# Mutating an antibody Fv against an EfeO-type cupredoxin-like protein

The target is an EfeO-type cupredoxin-like domain-containing protein from a Gemmatimonadota bacterium.

Target sequence: MRPRYLTALAALTCVLAAGACERSDPELQPDDLLRDSLGLGDADRVHTVRISTEADRERAEPATVEIVPGDLVQFMTEDRRPHTVAFLMDSLPDAEAAFLRGGAQEGSPPLVDPESRFLVSFRDAPEGRYPFVVEGTGEAARGVVVVAPPQGRR

Starting Fv, numbered sequentially along each chain: VH: EVQLVQSGAEVKEPGSSVKVSCKASGGSLSRYAISWVRQAPGQGLEWMGVILPLFGKANYAQKFQGRVTITADESTTTVYMELSSLRSDDTALYYCARSELWDKNVFVGPYQLDPWGQGTLVTVSS VL: AIRMTQSPSSLSASVGDRVTITCRASQSIRKKLNWYQQKPGKAPKVLIYGASSLQSGVPSRFSGSGSGTDFTLTISRLQPEDFATYYCQQDIRSRSSFGGGTKVEIK

The two are predicted to dock like this:
């Protein structure tokens, strides 16, 4: 895609709807449930980690989630197997651990239905790595949420 | 045991603004949503808006969009509602009220308002 | 915004009467409907949440029913302390609204 087309698409959106320039990546837009329950809008960025049990192993897809401060991560189940998601609190630096604790976001209750969600807000989160574990009926799986500034620098 | 304590009554002139505070006892705001509801003399309840401090989000009823601002100060566990360009028909009792931020699976609700603050009377002179 | 039409706006009743109050939403709200009681000079108090669930400490003579757009609050045997104003609320939380209220008065 030419740089001119990328600029034109963004410019067209801004010209037609002056407030829409704040719209996030379409793949990261909140669904209707999140919009209704939490008042999230087009400018919010929601990353989804899908959770299932496959071949007697827990699975988190993607296992690595790269976000910026202020993004949200939802862990969403896809099967009828029970799952829990927990951040590895003992391995976190003090600031990151305190951040998760302050929002009561250290881990999920048992997620026992398809499309159950554990939603984590990274508003005001320290930059860094937030490892998590998915447990259930299969072998546990690990992943990580990476909070870094825009442009991907750490 | 959780209480919402609001600031005292105010008398305001037309065209001015009012800022009402709502202090939550019993812990962090990050687990809750705080709504503002007003009631004009002899009238029903009118939902004004809500703040979700964990997400930094506020949503307003269309009637008040552009005139109302709801903010939160986590360090003092206090929520504020500011209403600008006051008119005589803004004379009302202003309540804050709390609900859980989400149910256990983020889906369903319900998100009933409990508890309520004691109310703050705002009188706009005619 | 979702409009909530509550009826009647007032009613007169005697102790022991069965009282029925209705609330209609302008579009489906599933079961996202709460009922409140308000007495003069007091903040509202929740009675029913999720259309039909009784709040802790609320007498069992209060009941709620409905789903979608049509909802009902019933008081099976009105007591002296039940003379108050009742409100429905839809709690699609980012865009909530209240019904106009129903004043229940002693006959």
């Amino acid at each position: 895609m030419r740089p001119r087309y990328l600029t034109a698409l963004a410019a067209l959106t801004c010209v037609l709807a002056a407030g829409a320039c704040e719209r996030s990546d379409p793949e990261l837009q909140p669904d209707d449930l999140l919009r209704d329950s939490l008042g999230l809008g087009d400018a919010d960025r929601v990353h989804t980690v899908r959770i299932s049990t496959e071949a007697d192993r827990e699975r988190a897809e993607p296992a690595t989630v790269e976000i910026v401060p202020g993004d949200l991560v939802q862990f969403m189940t896809e099967d009828r197997r029970p799952h829990t998601v927990a951040f590895l609190m003992d391995s976190l630096p003090d600031a990151e651990a305190a951040f998760l604790r302050g929002g009561a976001q250290e881990g999920s209750p048992p997620l026992v239905d398809p499309e159950s969600r554990f939603l984590v807000s990274f508003r005001d989160a320290p930059e860094g790595r937030y490892p998590f574990v998915v447990e259930g009926t299969g072998e546990a799986a690990r992943g990580v949420v990476v909070v870094a500034p825009p442009q991907g620098r750490r | 045991e959780v209480q919402l304590v609001q600031s005292g009554a105010e008398v305001k002139e037309p065209g001015s603004s009012v800022k009402v505070s709502c202090k939550a006892s019993g812990g962090s705001l990050s687990r809750y949503a705080i709504s503002w509801v007003r009631q004009a003399p002899g009238q029903g309840l009118e939902w004004m808006g809500v703040i979700l401090p964990l997400f930094g989000k506020a949503n307003y009823a269309q009637k008040f969009q552009g005139r109302v601002t709801i903010t939160a100060d986590e360090s003092t566990t206090t929520v504020y509602m500011e209403l600008s360009s006051l008119r005589s028909d803004d004379t009302a009792l202003y309540y804050c009220a709390r609900s859980e931020l989400w149910d256990k699976n983020v889906f369903v609700g319900p998100y009933q308002l409990d508890p309520w603050g004691q109310g703050t009377l705002v009188t706009v002179s005619s | 915004a979702i409009r909530m039409t509550q009826s009647p706006s007032s009613l007169s009743a005697s102790v022991g009467d069965r009282v029925t109050i209705t609330c209609r939403a302008s579009q489906s709200i599933r079961k996202k409907l709460n009922w409140y009681q308000q007495k003069p000079g007091k903040a509202p108090k929740v009675l029913i949440y999720g259309a039909s669930s009784l709040q802790s400490g609320v007498p069992s003579r209060f009941s709620g029913s409905g789903s979608g757009t049509d909802f009902t609050l019933t008081i099976s045997r009105l007591q002296p302390e039940d003379f108050a104003t009742y409100y429905c609320q839809q709690d699609i939380r980012s865009r909530s609204s209240f019904g106009g209220g129903t004043k229940v008065e002693i006959k």

All structures and effects on binding described here are computed predictions, and none has been measured.

## 1. VH L54I

VH L54, in CDR-H2, rests against target Q105 and S121, and its backbone hydrogen-bonds to S121. After L54I, the binder is predicted to bind more loosely, so leucine stays.

Isoleucine keeps the hydrogen bond and the Q105 contact but leans toward target G103. Branching closer to the backbone, it no longer packs against S121, which may be the cost here.

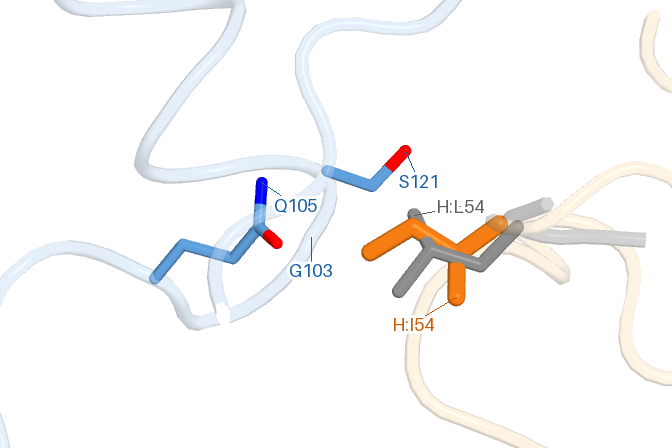
VH L54I beside target G103, Q105 and S121, with the old side chain gray, the new one orange and target residues blue. Throughout, dashed lines are the polar contacts of just the one model drawn; the text counts only contacts that most of the models share.

## 2. VL S94A

VL S94, in CDR-L3, hydrogen-bonds to the backbone of target R35 and D36. For S94A, the predicted call is worse, and serine stays.

Alanine gives up those bonds and touches target L38. VL R93 also loses its hydrogen bond to target S37, and VL R95 its salt bridge to D36. A methyl group pressed against L38 may shift the loop, at a cost that new CDR-H3 packing does not repay.

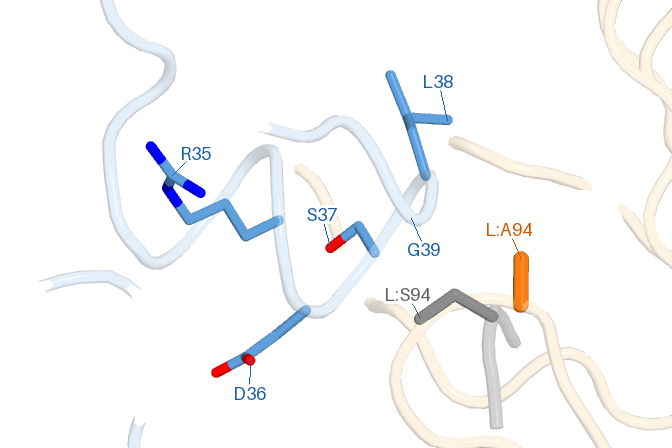
VL S94A beside target R35 through G39.

## 3. VH S30Y/G56Q

VH S30, in CDR-H1, grazes target G102 and G103, while VH G56, in CDR-H2, just reaches target R123. Adding S30Y/G56Q is expected to weaken binding, so neither is kept.

The tyrosine lies against both glycines, and the glutamine hydrogen-bonds to R123. These gains do not explain the result, and either mutation could be responsible.

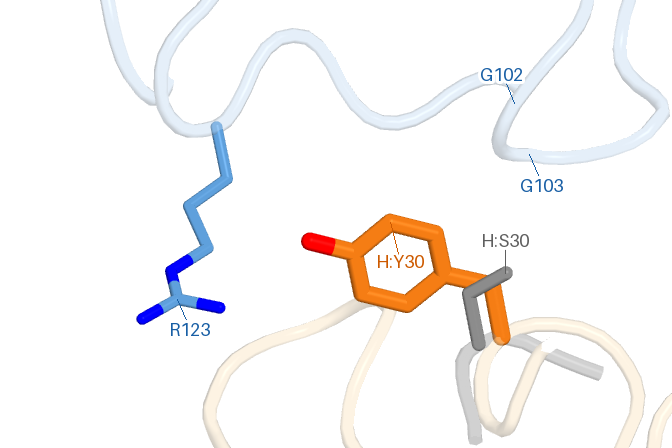
VH S30Y, with target G102, G103 and R123 drawn.

## 4. VL I92F

VL I92, in CDR-L3, sits against target D36. After I92F, the modelled binder holds on more loosely, and the mutation is dropped.

The ring still touches D36, but contacts elsewhere rearrange. Some form, while VH R31 leaves target A104, VH L52 leaves L38, and VL R93 loses its bond to S37. The bulkier side chain may be nudging the whole Fv.

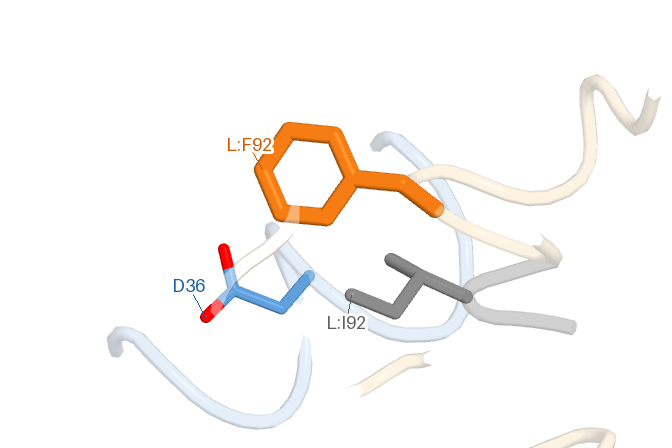
VL I92F beside target D36.

## 5. VH F55W

VH F55, in CDR-H2, lies in a largely hydrophobic patch formed by target L38, L72, L119 and S121. For F55W, the computed call is worse, so phenylalanine remains.

Tryptophan touches the same residues, leaving no obvious explanation in the contacts. Perhaps the patch already suits the smaller ring and accommodates an indole less comfortably.

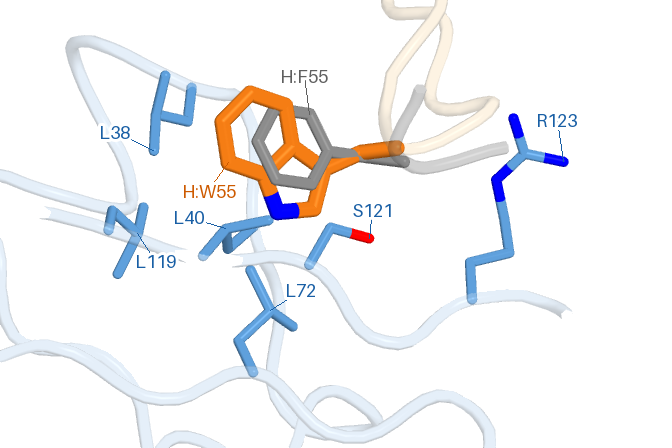
VH F55W among target L38, L40, L72, L119, S121 and R123.

## 6. VH L54Q with VL R93F

VH L54 contacts target Q105 and S121, and VL R93, in CDR-L3, hydrogen-bonds to the backbone of target S37. Adding both mutations is predicted to make binding weaker, and both are set aside.

The glutamine hydrogen-bonds to target G103 and Q105 but stops packing against S121. The phenylalanine spreads over target S37 to G39 and makes a backbone bond to D36, while VL S94 loses its bond to R35. New hydrogen bonds may do little more than replace bonds to water, though the two mutations cannot be judged separately.

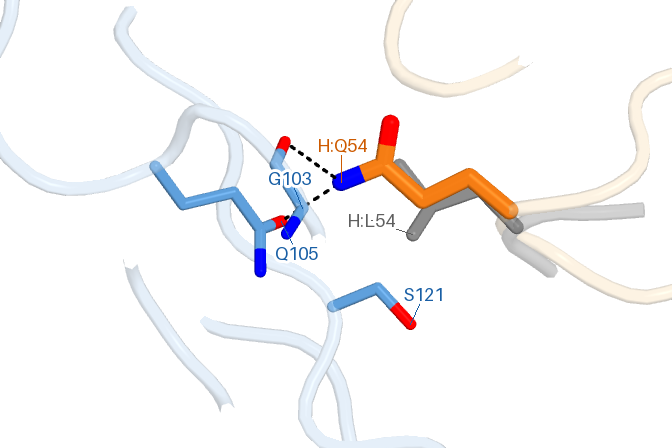
VH L54Q beside target G103, Q105 and S121.

## 7. VH W102Y/V106G

VH W102 and V106, both in CDR-H3, lean on target L119. After W102Y/V106G, the binder is predicted to bind more tightly, and this variant becomes the best design so far.

The tyrosine hydrogen-bonds to the backbone of L119, while the glycine only skims target P109, L111 and R117. VH F107 gains contact with target L34 and S37, and VH L54 with G103. Less bulk and a more flexible backbone may let the loop settle against the target strand, but the credit belongs to the pair.

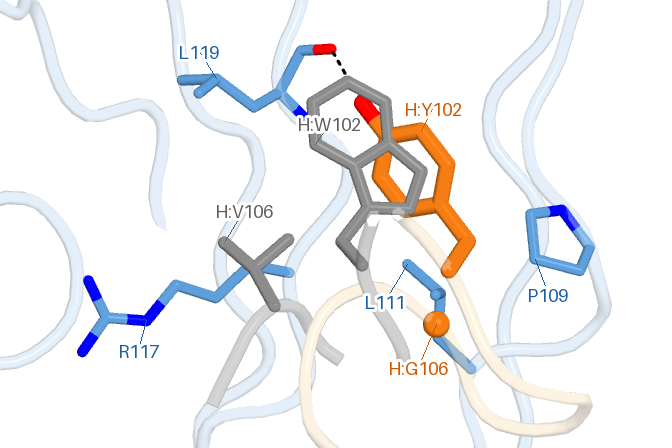
VH W102Y/V106G near target P109, L111, R117 and L119, with the old binder laid onto the new pose.

## 8. VL R93K

VL R93 now touches target S37 and shares a backbone hydrogen bond with D36. For R93K, the predicted call is far worse, so arginine stays.

Lysine keeps the backbone bond and moves against D36. Across the interface, VH F55 loses target S121 and VH F107 loses L34, although other contacts appear. These exchanges do not clearly explain so large a drop, and preserving charge is evidently no guarantee.

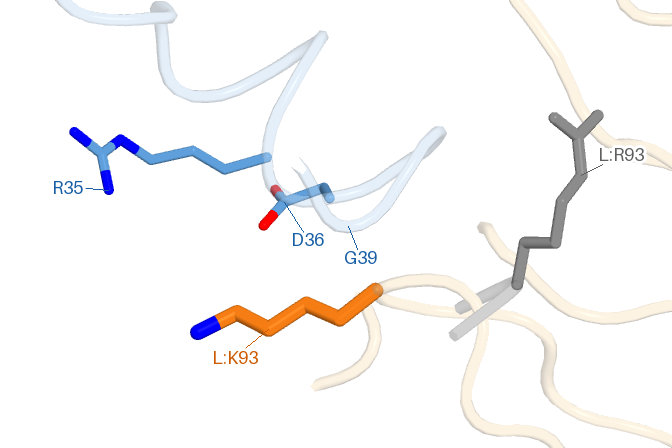
VL R93K near target R35, D36 and G39, with the old binder laid onto the new pose.

## 9. VH F107A

VH F107, in CDR-H3, nestles among target L34, S37, L38 and R117. Adding F107A is expected to weaken binding, and the ring is retained.

Alanine merely brushes target S116, and VH R31 loses contact with A104. The ring probably matters because it covers helix leucines and links them to the neighboring strand, a gap that a methyl group cannot span.

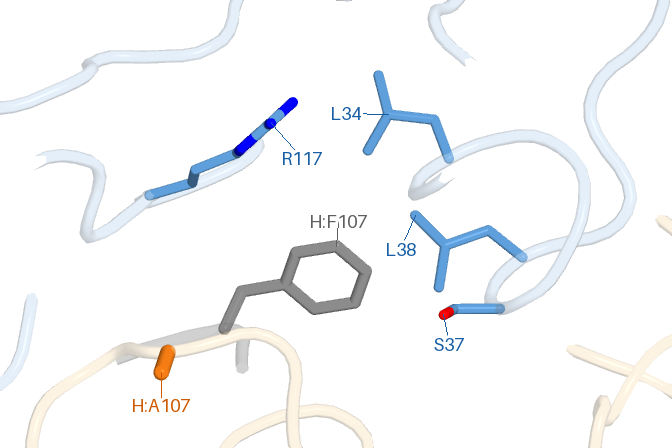
VH F107A with target L34, S37, L38 and R117.

## 10. VH L52E with VL R95Y

VH L52, in CDR-H2, touches target L38, and VL R95, in CDR-L3, forms a salt bridge with target D36. After both mutations, predicted binding is far looser, and neither is carried forward.

The glutamate remains against L38, the tyrosine finds no lasting partner, and VL S94 loses its bond to target R35. Placing a charge against a leucine and removing a salt bridge are both plausible costs, in unknown proportion.

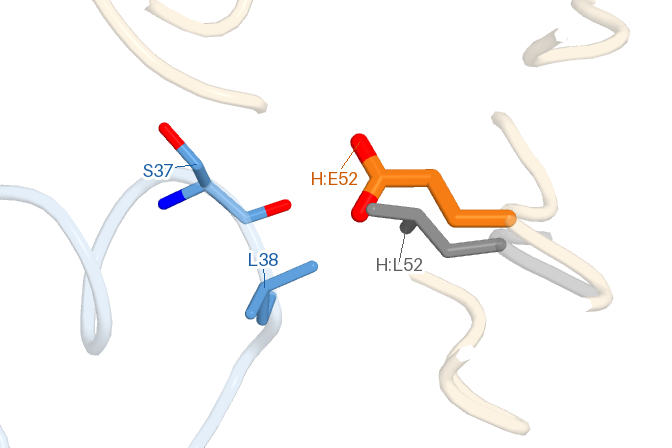
VH L52E beside target S37 and L38.

## 11. VH S30P with VL S94G

VH S30 now rests on target G103, and VL S94 hydrogen-bonds to the backbone of target R35 and D36. For this pair, the computed call is about the same, so the best design so far is unchanged.

Proline keeps the G103 contact, and glycine keeps only the backbone-to-backbone bond with D36. VL R30 replaces VL R95 as the salt-bridge partner of D36, which may offset the losses. Unlike alanine, glycine has no methyl group to press against target L38.

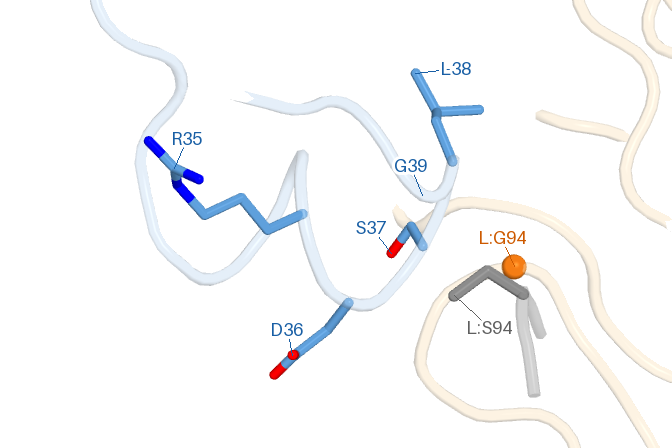
VL S94G beside target R35 through G39.

## 12. VL K32R

VL K32, in CDR-L1, has no persistent contact with the target. Adding K32R is predicted to tighten binding, making this variant the best design so far.

Arginine reaches target D36 and S37. VH N105 gains a hydrogen bond to target D113, and VH F107 and VH P110 gain helix contacts, while VH R31, L52 and K57 lose some packing. The longer side chain and its flat guanidinium group may help seat the Fv against the end of the helix.

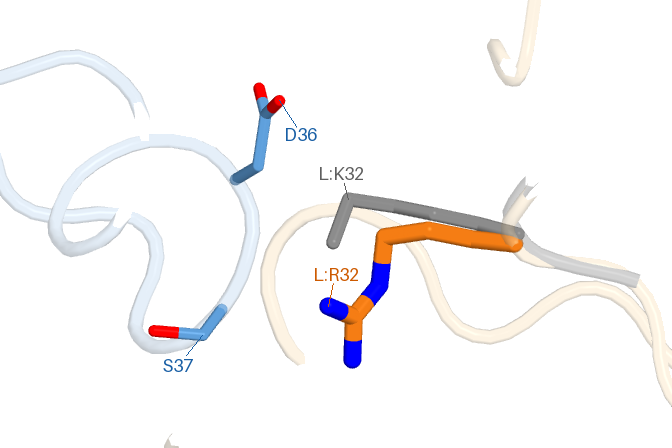
VL K32R near target D36 and S37, with the old binder laid onto the new pose.

## 13. VH L52I with VL R93Q

VH L52 now only grazes target L38, while VL R93 touches target G39 and shares a backbone bond with D36. After both mutations, the binder is expected to bind more tightly, and it becomes the best design so far.

Isoleucine restores packing against L38, and glutamine lies against D36. VH K57 engages target L40 and forms a salt bridge with D44, and VH N59 hydrogen-bonds to the backbone of L38. VL R30 and R32 lose their hold on the helix. Better seating of CDR-H2 may outweigh that loss, although neither mutation is tested alone.

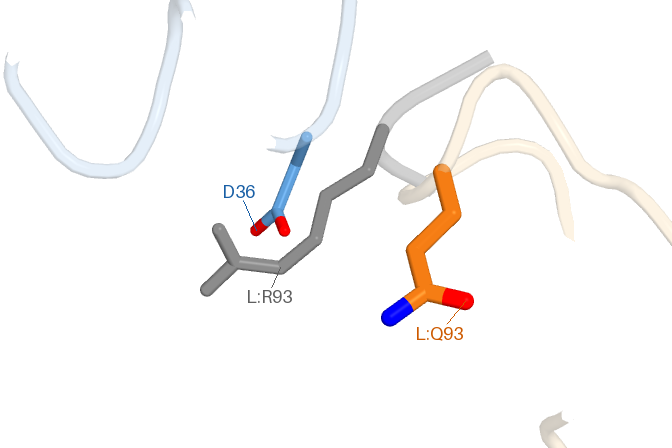
VL R93Q near target D36, with the old binder laid onto the new pose.

## 14. VH S30A/L54I

VH S30 touches target G103, while VH L54 contacts G103 and Q105 and hydrogen-bonds through its backbone to S121. For S30A/L54I, the predicted call is no real difference, and the pair is not adopted.

Both new residues reproduce the old contacts. Unlike in variant 1, the leucine has no S121 packing to lose, which may explain the tolerance, though S30A could also be compensating.

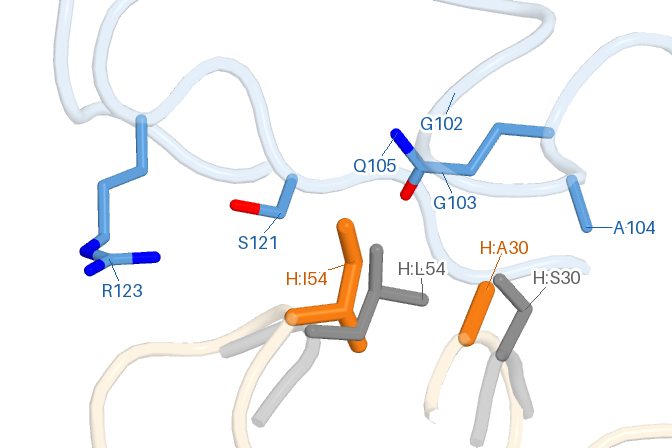
VH S30A/L54I beside target G102 through Q105, S121 and R123.

## 15. VH P110L

VH P110, in CDR-H3, sits just within reach of target S37. Adding P110L is predicted to make binding far weaker, so proline stays.

The leucine meets target L38, as do VH V108 and VL S94, while VH F55 loses that contact. VH Y102 leaves target P109, and VH N105 loses its bond to D113. Proline probably holds the loop in shape, and its replacement may also crowd L38.

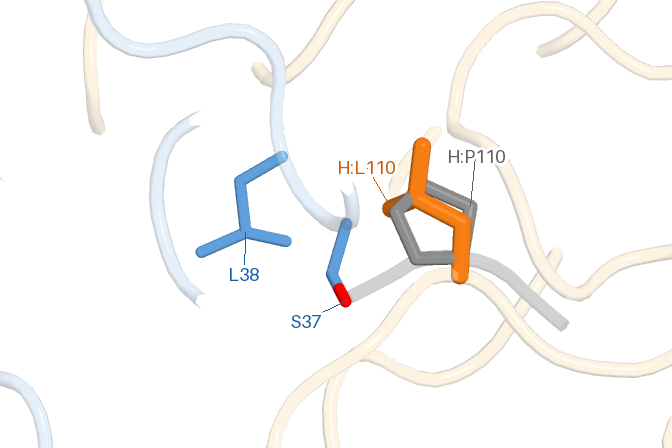
VH P110L beside target S37 and L38.

## 16. VH V108L with VL S94A

VH V108, in CDR-H3, lightly brushes target S37, while VL S94 touches S37 and hydrogen-bonds to the backbone of D36. After both mutations, modelled binding is far looser, and both are discarded.

Both new side chains press against target L38, and alanine loses the hydroxyl's bond to D36. VH N105 loses its bond to target D113, VH F107 leaves L33, and VH L54 leaves G103. Crowding at L38 is again a plausible cause, with each mutation's share uncertain.

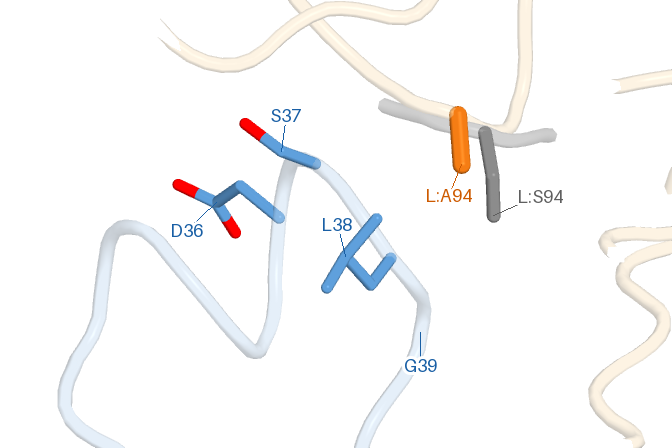
VL S94A beside target D36 through G39.

## The final design

Variant 13 is the best overall. It carries VH L52I/W102Y/V106G and VL K32R/R93Q, has a confidently modelled interface, and is predicted to bind far better than the starting Fv.

Final sequence: VH: EVQLVQSGAEVKEPGSSVKVSCKASGGSLSRYAISWVRQAPGQGLEWMGVIIPLFGKANYAQKFQGRVTITADESTTTVYMELSSLRSDDTALYYCARSELYDKNGFVGPYQLDPWGQGTLVTVSS VL: AIRMTQSPSSLSASVGDRVTITCRASQSIRKRLNWYQQKPGKAPKVLIYGASSLQSGVPSRFSGSGSGTDFTLTISRLQPEDFATYYCQQDIQSRSSFGGGTKVEIK

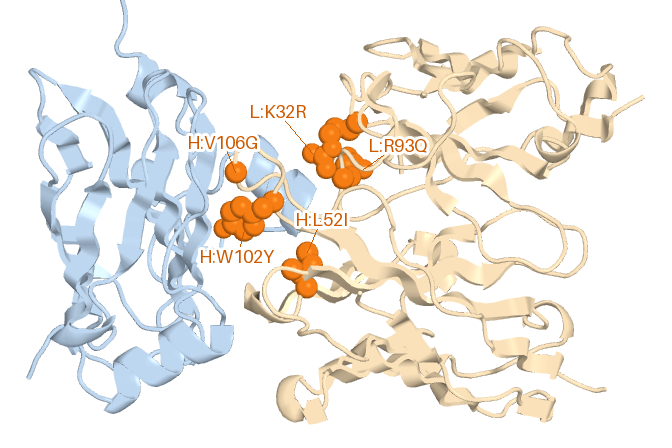
The final complex, with the target pale blue, the binder pale orange and side chains that differ from the start as orange spheres.

## What the target wants

The predictions favor a well-fitted hydrophobic core around target L38 and L119. Phenylalanines at VH 55 and 107 reach both residues, with an aliphatic side chain at VH 52 beside L38 and leucine at VH 54 against G103 and Q105. In CDR-H3, they favor Y102 paired with G106, and proline at VH 110.

Polar contacts surround this core. VH Y102, F107 and L54 hydrogen-bond to target R117, L119 and S121 along the strand, VH N105 bonds to D113, and VH K57 and E74 pair with D44 and R123. Near target D36, the predictions favor serine at VL 94, glutamine at VL 93 together with VH I52, and arginine at VL 32, even though its direct contacts do not persist.

They disfavor shrinking VH F107, enlarging VH F55 or VL I92, lysine at VL 93, and extra bulk or negative charge against target L38. Throughout, added contacts tend to help only when the surrounding loops still fit.